Nanobody design against a UL30 family ribosomal protein

The site on this UL30 family ribosomal protein from Candidatus Parvarchaeota posed a problem of mixed chemistry. A binder had to cover nonpolar side chains while accommodating the charged and polar groups around them. All structures and binding changes described here were computed, and none was measured in the lab.

Target sequence: MEKICAVRIRSIIRANASVRRAVVALNLKKQNNCVILDKNPAIIGLLRQSEGVVTYGELNKETAAKLIGRALKQRGKKVEDLNAFIDSFFEGNAKLQDIGLKNLFRMHPPRGGFGRKGKSVPFKAGGSIGYRKEKINELLNRMM

Starting nanobody sequence: EVQLVESGGGLVQAGGSLRLSCVASGISFENSVIAWYRQPPGNERDWVATIFGSSPKYADSVKGRFTVSRDNAKNTLYLQMNSLEPEDTATYYCWDLRFQIWGQGTLVTVSS

Backbone model:
Amino acid sequence: MEKICAVRIRSIIRANASVRRAVVALNLKKQNNCVILDKNPAIIGLLRQSEGVVTYGELNKETAAKLIGRALKQRGKKVEDLNAFIDSFFEGNAKLQDIGLKNLFRMHPPRGGFGRKGKSVPFKAGGSIGYRKEKINELLNRMM
Amino acid sequence: EVQLVESGGGLVQAGGSLRLSCVASGISFENSVIAWYRQPPGNERDWVATIFGSSPKYADSVKGRFTVSRDNAKNTLYLQMNSLEPEDTATYYCWDLRFQIWGQGTLVTVSS
Repeated sequence: MEKICAVRIRSIIRANASVRRAVVALNLKKQNNCVILDKNPAIIGLLRQSEGVVTYGELNKETAAKLIGRALKQRGKKVEDLNAFIDSFFEGNAKLQDIGLKNLFRMHPPRGGFGRKGKSVPFKAGGSIGYRKEKINELLNRMM
Repeated sequence: EVQLVESGGGLVQAGGSLRLSCVASGISFENSVIAWYRQPPGNERDWVATIFGSSPKYADSVKGRFTVSRDNAKNTLYLQMNSLEPEDTATYYCWDLRFQIWGQGTLVTVSS
């Protein structure tokens, strides 16, 4: 099962109501917060609706392990076998709740900043917002 | 504590109908993304339907047969399943995006 990670990277103060509702539904009320999502058409619809303030892409297992491991450490939690949990999580057989985590990952601003054209331009045009495919993993690693 | 409780599953003949319910506690369904998933015996979990506000979306395999709706006053999500087929046999789960939690599931069996 494919997983998506989404990060809110811009302010929503000047965003319209439709964008604000999508951001709230995705649990991205704070800038630099990240969530892990199942890849399905409804979730993609919300991400497209919020792409002016959110960037997202396909999360790989290595990055997921780093995100989840970091969150566990921050909360003083431990998992007997993190790799086994990650495998089950990607299969849809395990949930973050099972290891005492919520679907909310607070991140730092990325080391090295965002794309050359800043945060108001789509990733595919050399900026930062919207769909970035597997490049979301590189960004997340710089935000840890 | 956030909990989701599914109900309404059972045995039904092919071509029949069934209505599933998911009651939530500890969260408000208003402004939430809530979904139905199903896990056929011996298979992985499949997405069935999602609702956000009054905007439902459906997997291709259930379009035209299944209808998702919600009642915010009762904090309840519904799945109306019509024209059921043996391939719809599965444990059906309610799911919340924000907390990424599942209910315990309700078994639907569709016999020939």

Numbering ran sequentially along each chain, without an antibody scheme. Each mutant was compared with the working design, the best one up to that point.

Changing phenylalanine 52 to tryptophan in CDR2 made no appreciable difference to predicted binding. Phe52 lay against target Arg21, Ala25 and Leu46. The larger ring kept these contacts and reached target Ala22 and Gln49, suggesting spare room but little reward for filling it. Phe52 stayed.

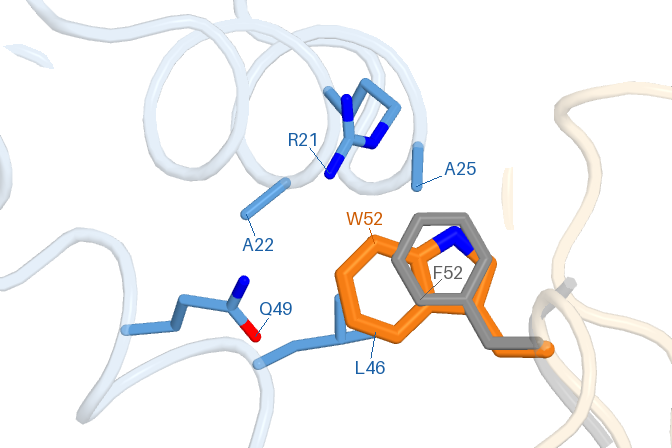
Phenylalanine 52 to tryptophan near target Arg21, Ala25 and Leu46, with the old side chain gray, the new one orange and target residues blue. These views use one predicted model apiece and draw its polar contacts as dashes; some don't hold up in repeat predictions, and the text doesn't count them.

Phenylalanine 52 to tyrosine, together with arginine 98 to lysine in CDR3, probably impaired binding in the model. Arg98 had touched target Asn27, but the mutant could not be placed reliably. Neither replacement could be singled out, and both were dropped.

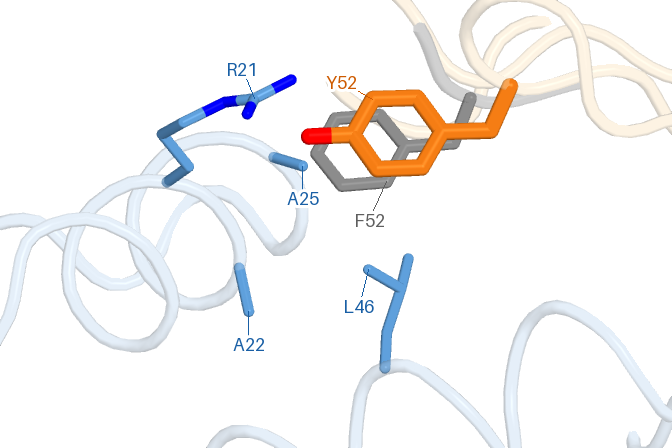
Phenylalanine 52 to tyrosine near target Arg21, Ala22, Ala25 and Leu46.

For asparagine 31 to tyrosine in CDR1, predicted binding was steady. Asn31 only grazed target Arg21 and Ala25. Tyrosine rested against Arg21, while binder Gln100 lost its hydrogen bond to the target Ile36 backbone. Asn31 was retained.

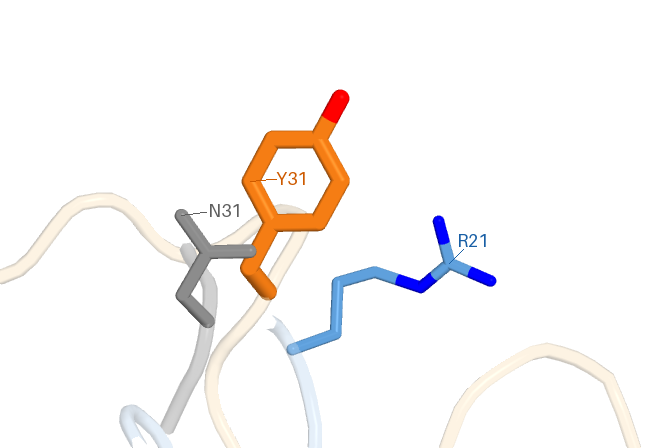
Asparagine 31 to tyrosine beside target Arg21.

Changing leucine 97 to isoleucine in CDR3 was expected to make binding much weaker. Leu97 nestled among target Leu26, Leu37 and Ile43, and the mutant had no dependable placement. Isoleucine is similarly hydrophobic but branches nearer the backbone, so shape seemed to matter. Leu97 stayed.

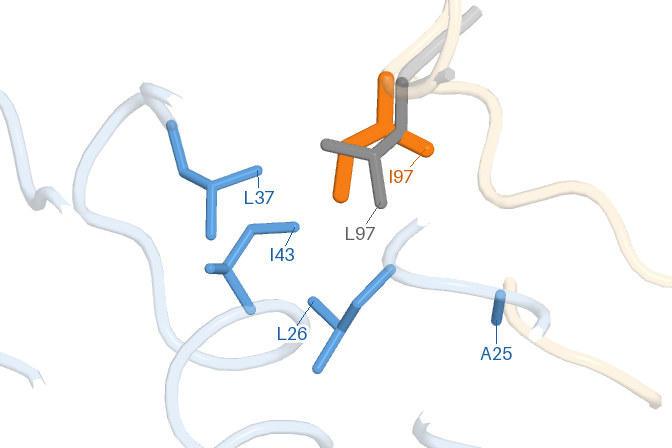
Leucine 97 to isoleucine near target Leu26, Leu37 and Ile43.

Lysine 57 to tyrosine in CDR2 probably left modelled binding unchanged. Lysine touched target Ala42, and the ring also covered Pro41. Losses elsewhere may have offset this: binder Arg45 lost its hydrogen bond to the target Gly92 backbone, and binder Ile101 left target Gln97. The replacement was not kept.

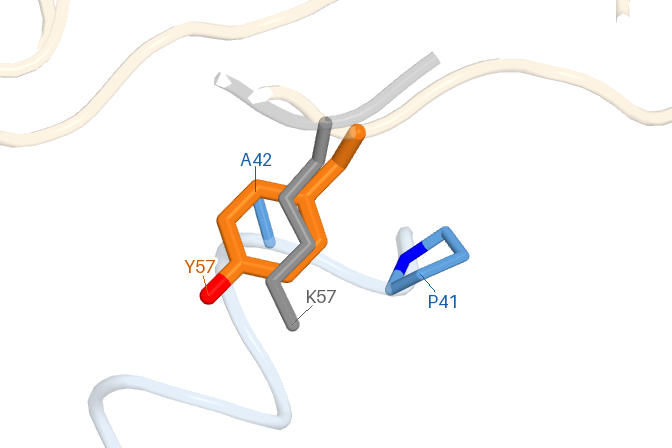
Lysine 57 to tyrosine beside target Pro41 and Ala42.

For leucine 97 to arginine, predicted binding was far lower. No reliable arrangement of the complex emerged. A long, charged side chain presumably fitted poorly among the hydrocarbon groups that had surrounded leucine, and it was discarded.

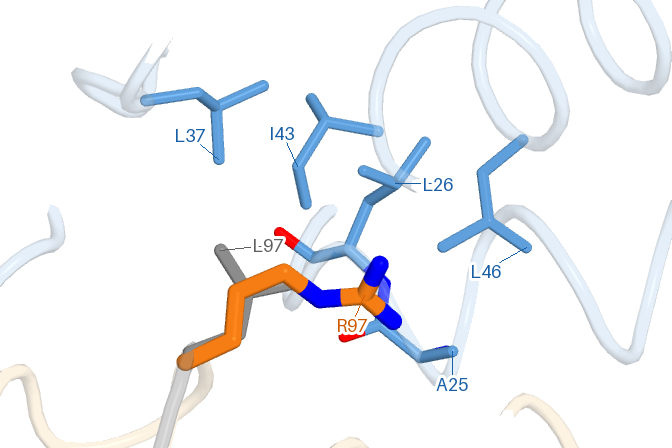
Leucine 97 to arginine, laid onto the earlier design's pose, near target Leu26, Leu37 and Ile43.

Adding serine 55 to glutamine and lysine 57 to tryptophan, both in CDR2, was expected to make binding much tighter. Neither residue at 55 held a consistent target contact. Trp57 covered target Pro41 as well as Ala42, while binder Leu97 lost touch with target Ile43. A broad ring plausibly suited this nonpolar surface, but tyrosine had reached the same residues without benefit, and neither replacement was tested alone. The pair entered the working design.

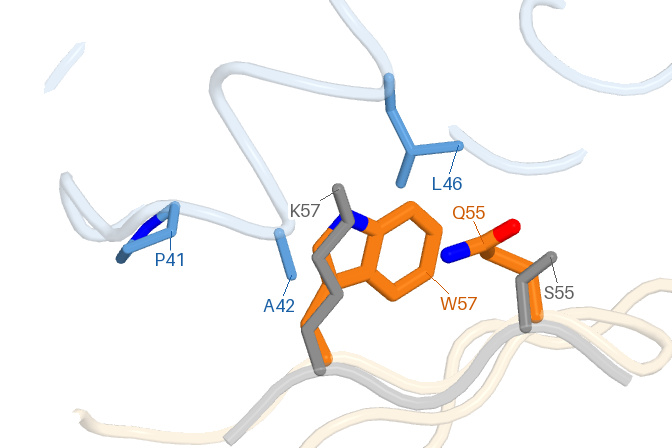
Serine 55 to glutamine and lysine 57 to tryptophan, with target Pro41, Ala42 and Leu46.

Leucine 97 to phenylalanine probably impaired binding severely in the model. The binder shifted, and the ring met target Ile43 instead of Leu26 and Leu37. As with isoleucine, hydrophobicity alone appeared insufficient, and Leu97 remained.

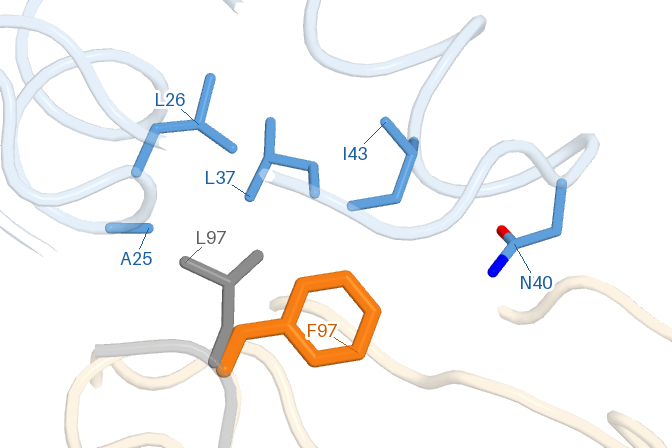
Leucine 97 to phenylalanine near target Leu26, Leu37 and Ile43.

For proline 56 to leucine in CDR2, predicted binding was higher. Neither side chain had a lasting target contact, but neighboring binder Gln55 gained a hydrogen bond to target Gln49. Removing proline's backbone constraint may have let the loop adjust. Leu56 joined the working design.

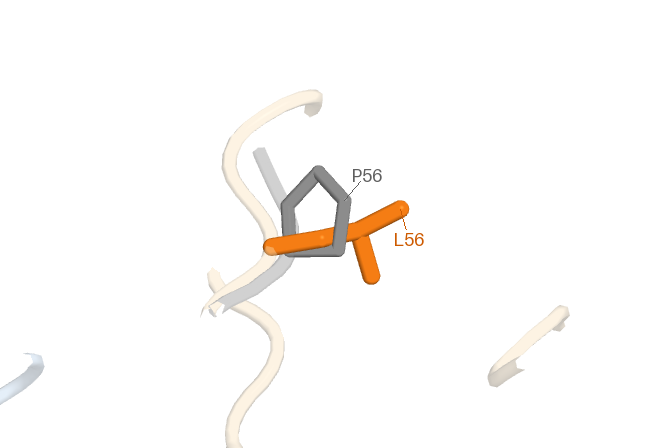
Proline 56 to leucine, with no target residue close enough to be drawn.

Changing glutamine 100 to aspartate in CDR3 was expected to make binding tighter. The shorter side chain kept contact with target Asn103 but gave up the hydrogen bond to the target Ile36 backbone. The contacts did not explain the gain. Asp100 was carried forward.

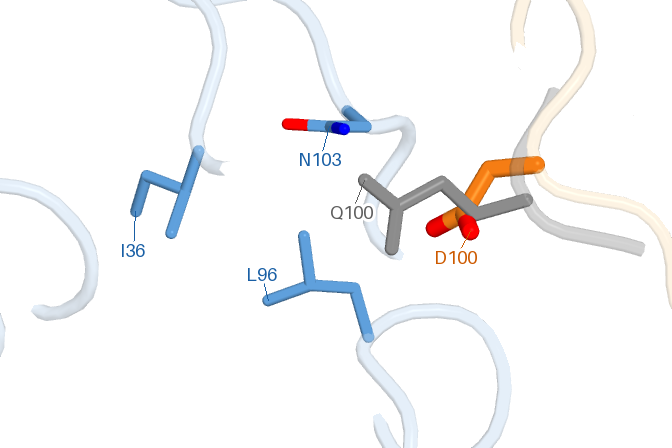
Glutamine 100 to aspartate near target Ile36, Leu96 and Asn103.

Phenylalanine 52 to isoleucine, combined with aspartate 100 to asparagine, probably impaired modelled binding greatly. The binder moved, and position 52 traded target Arg21, Ala22 and Ala25 for Ala42, keeping Leu46. Asn100 hydrogen-bonded to the target Ile36 backbone and touched Phe89 as well as Asn103. Binder Tyr37 switched its hydrogen bond from target Asp38 to Asn40, and binder Val33 left target Leu46. The new contacts apparently did not make up for those lost, and the pair was dropped.

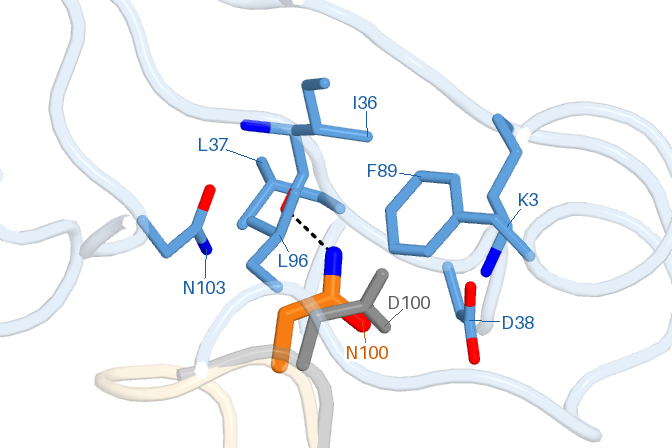
Aspartate 100 to asparagine, with the old binder laid onto the new pose, near target Ile36, Phe89 and Asn103.

For asparagine 31 to aspartate, predicted binding was about level. Both side chains merely brushed target Ala25, and the added charge formed no salt bridge with nearby target Arg21. The position seemed peripheral, and Asn31 stayed.

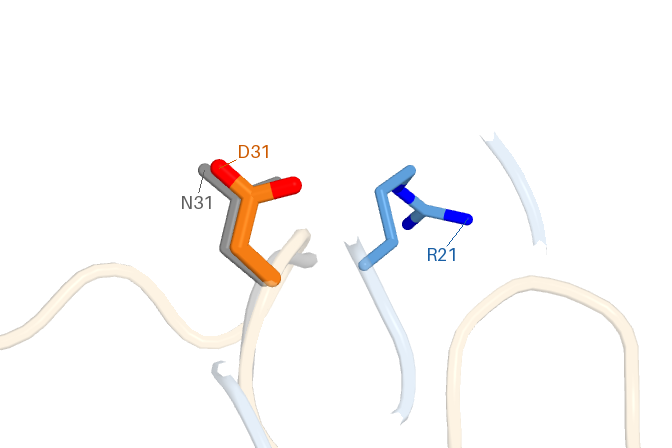
Asparagine 31 to aspartate near target Arg21.

Changing aspartate 100 to tyrosine was expected to make binding weaker. Tyrosine hydrogen-bonded to target Lys3 and Asp38 and lay against Phe89, Leu96 and Asn103. However, binder Arg45 lost its packing against target Gly92, and binder Trp47 left target Ala42. The bulky ring may have disturbed the framework's fit, so Asp100 remained.

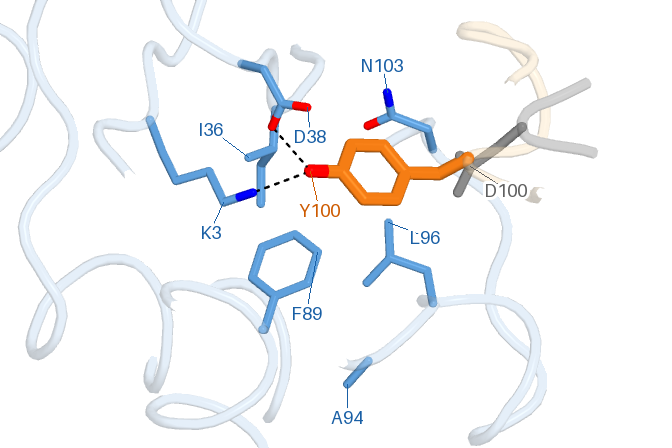
Aspartate 100 to tyrosine among target Lys3, Asp38, Phe89, Leu96 and Asn103.

Valine 33 to arginine in CDR1, together with phenylalanine 52 to isoleucine, probably impaired binding heavily in the model. Both original residues had rested on target Ala25 and Leu46, and the mutant found no trustworthy position. Arginine seemed ill suited to that nonpolar patch, but its effect was not isolated. Neither replacement was kept.

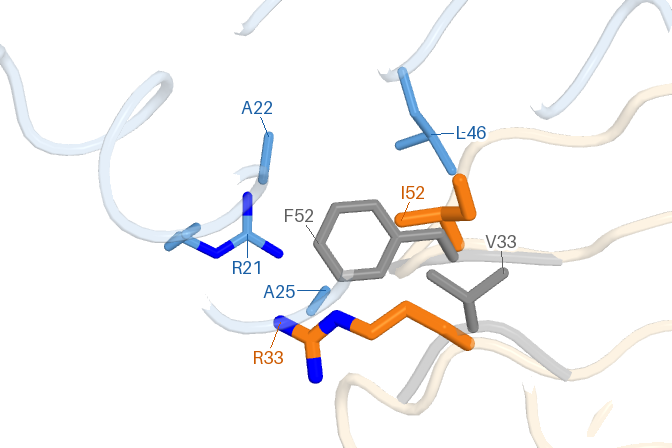
Valine 33 to arginine and phenylalanine 52 to isoleucine, laid onto the earlier design's pose, near target Ala25 and Leu46.

For phenylalanine 52 to isoleucine alone, predicted binding was far lower. The binder sat differently, with Ile52 against target Ile43 and away from Arg21, Ala22, Ala25 and Leu46. This replacement could therefore account for both double mutants that contained it, without showing their other replacements to be harmless. Since tryptophan had been tolerated, a flat ring seemed important, and Phe52 stayed.

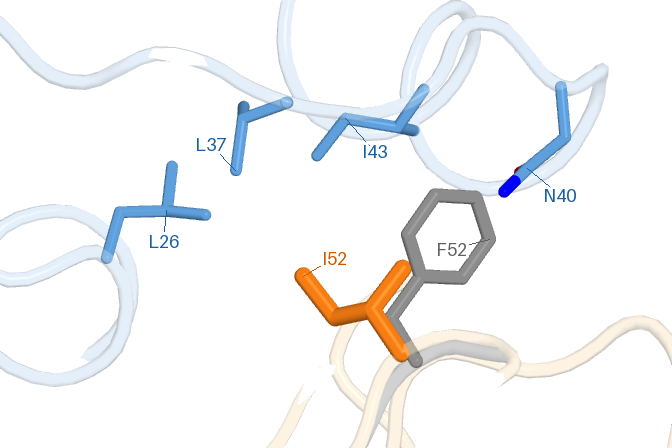
Phenylalanine 52 to isoleucine, with the old binder laid onto the new pose, near target Leu26, Leu37, Asn40 and Ile43.

Changing glycine 53 to asparagine in CDR2 was expected to leave binding much the same. Both residues only skimmed target Arg21, so the added amide apparently found no useful partner. Gly53 was retained.

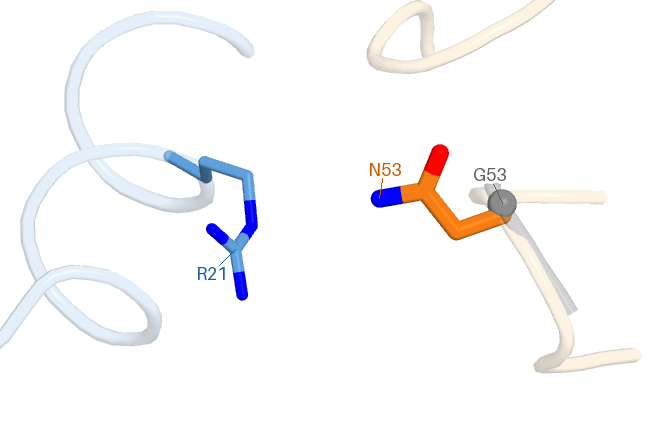
Glycine 53 to asparagine near target Arg21.

Arginine 98 to histidine probably made no difference to modelled binding. Histidine preserved both the packing and the backbone hydrogen bond with target Asn27, although binder Val33 lost contact with target Ala25. A bond made by the backbone may have needed little from the side chain. Arg98 stayed.

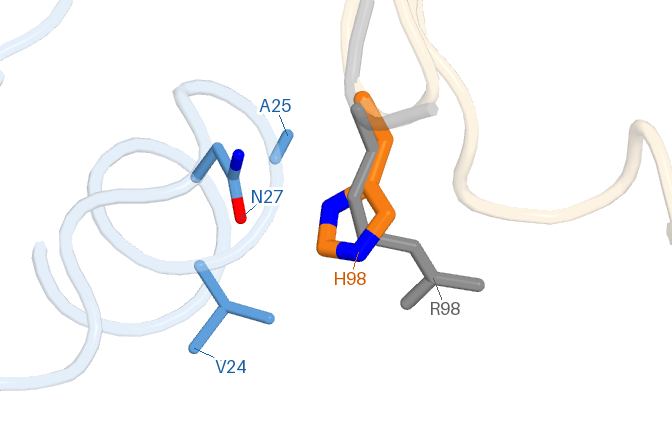
Arginine 98 to histidine near target Val24, Ala25 and Asn27.

The best design overall carried serine 55 to glutamine, proline 56 to leucine, lysine 57 to tryptophan and glutamine 100 to aspartate. Its interface was modelled with confidence, and its predicted binding was far better than at the start.

Final nanobody sequence: EVQLVESGGGLVQAGGSLRLSCVASGISFENSVIAWYRQPPGNERDWVATIFGSQLWYADSVKGRFTVSRDNAKNTLYLQMNSLEPEDTATYYCWDLRFDIWGQGTLVTVSS

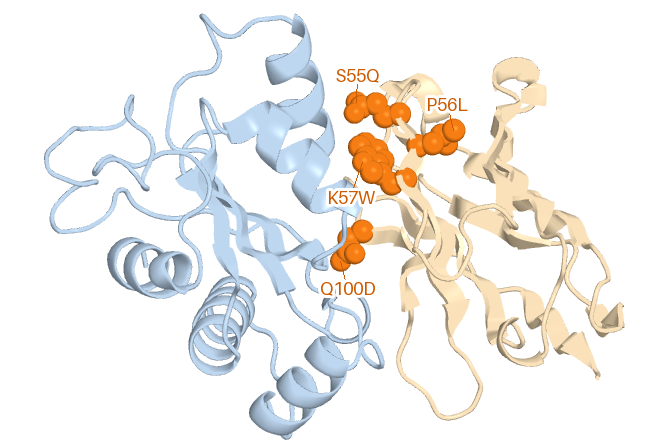
The final complex, with the target pale blue, the binder pale orange and side chains that differ from the start as orange spheres.

For this target, the predictions favored leucine at binder position 97, against target Leu26 and Leu37, and phenylalanine or tryptophan at 52, over target Arg21, Ala22, Ala25 and Leu46. They also favored Trp57 over target Pro41, Ala42 and Leu46, in combination with Gln55, which reached target Gln49 once Leu56 replaced proline. Aspartate was preferred at 100, beside target Asn103. Binder Val33 and Trp47 added nonpolar contacts, while Tyr37 and Arg45 supplied a hydrogen bond and a salt bridge to target Asp38, though none of these was varied alone. Positions 31, 53 and 98 tolerated the single replacements tried. The predictions argued against isoleucine, arginine or phenylalanine at 97, isoleucine at 52 and tyrosine at 100, and gave no reason to add contacts for their own sake.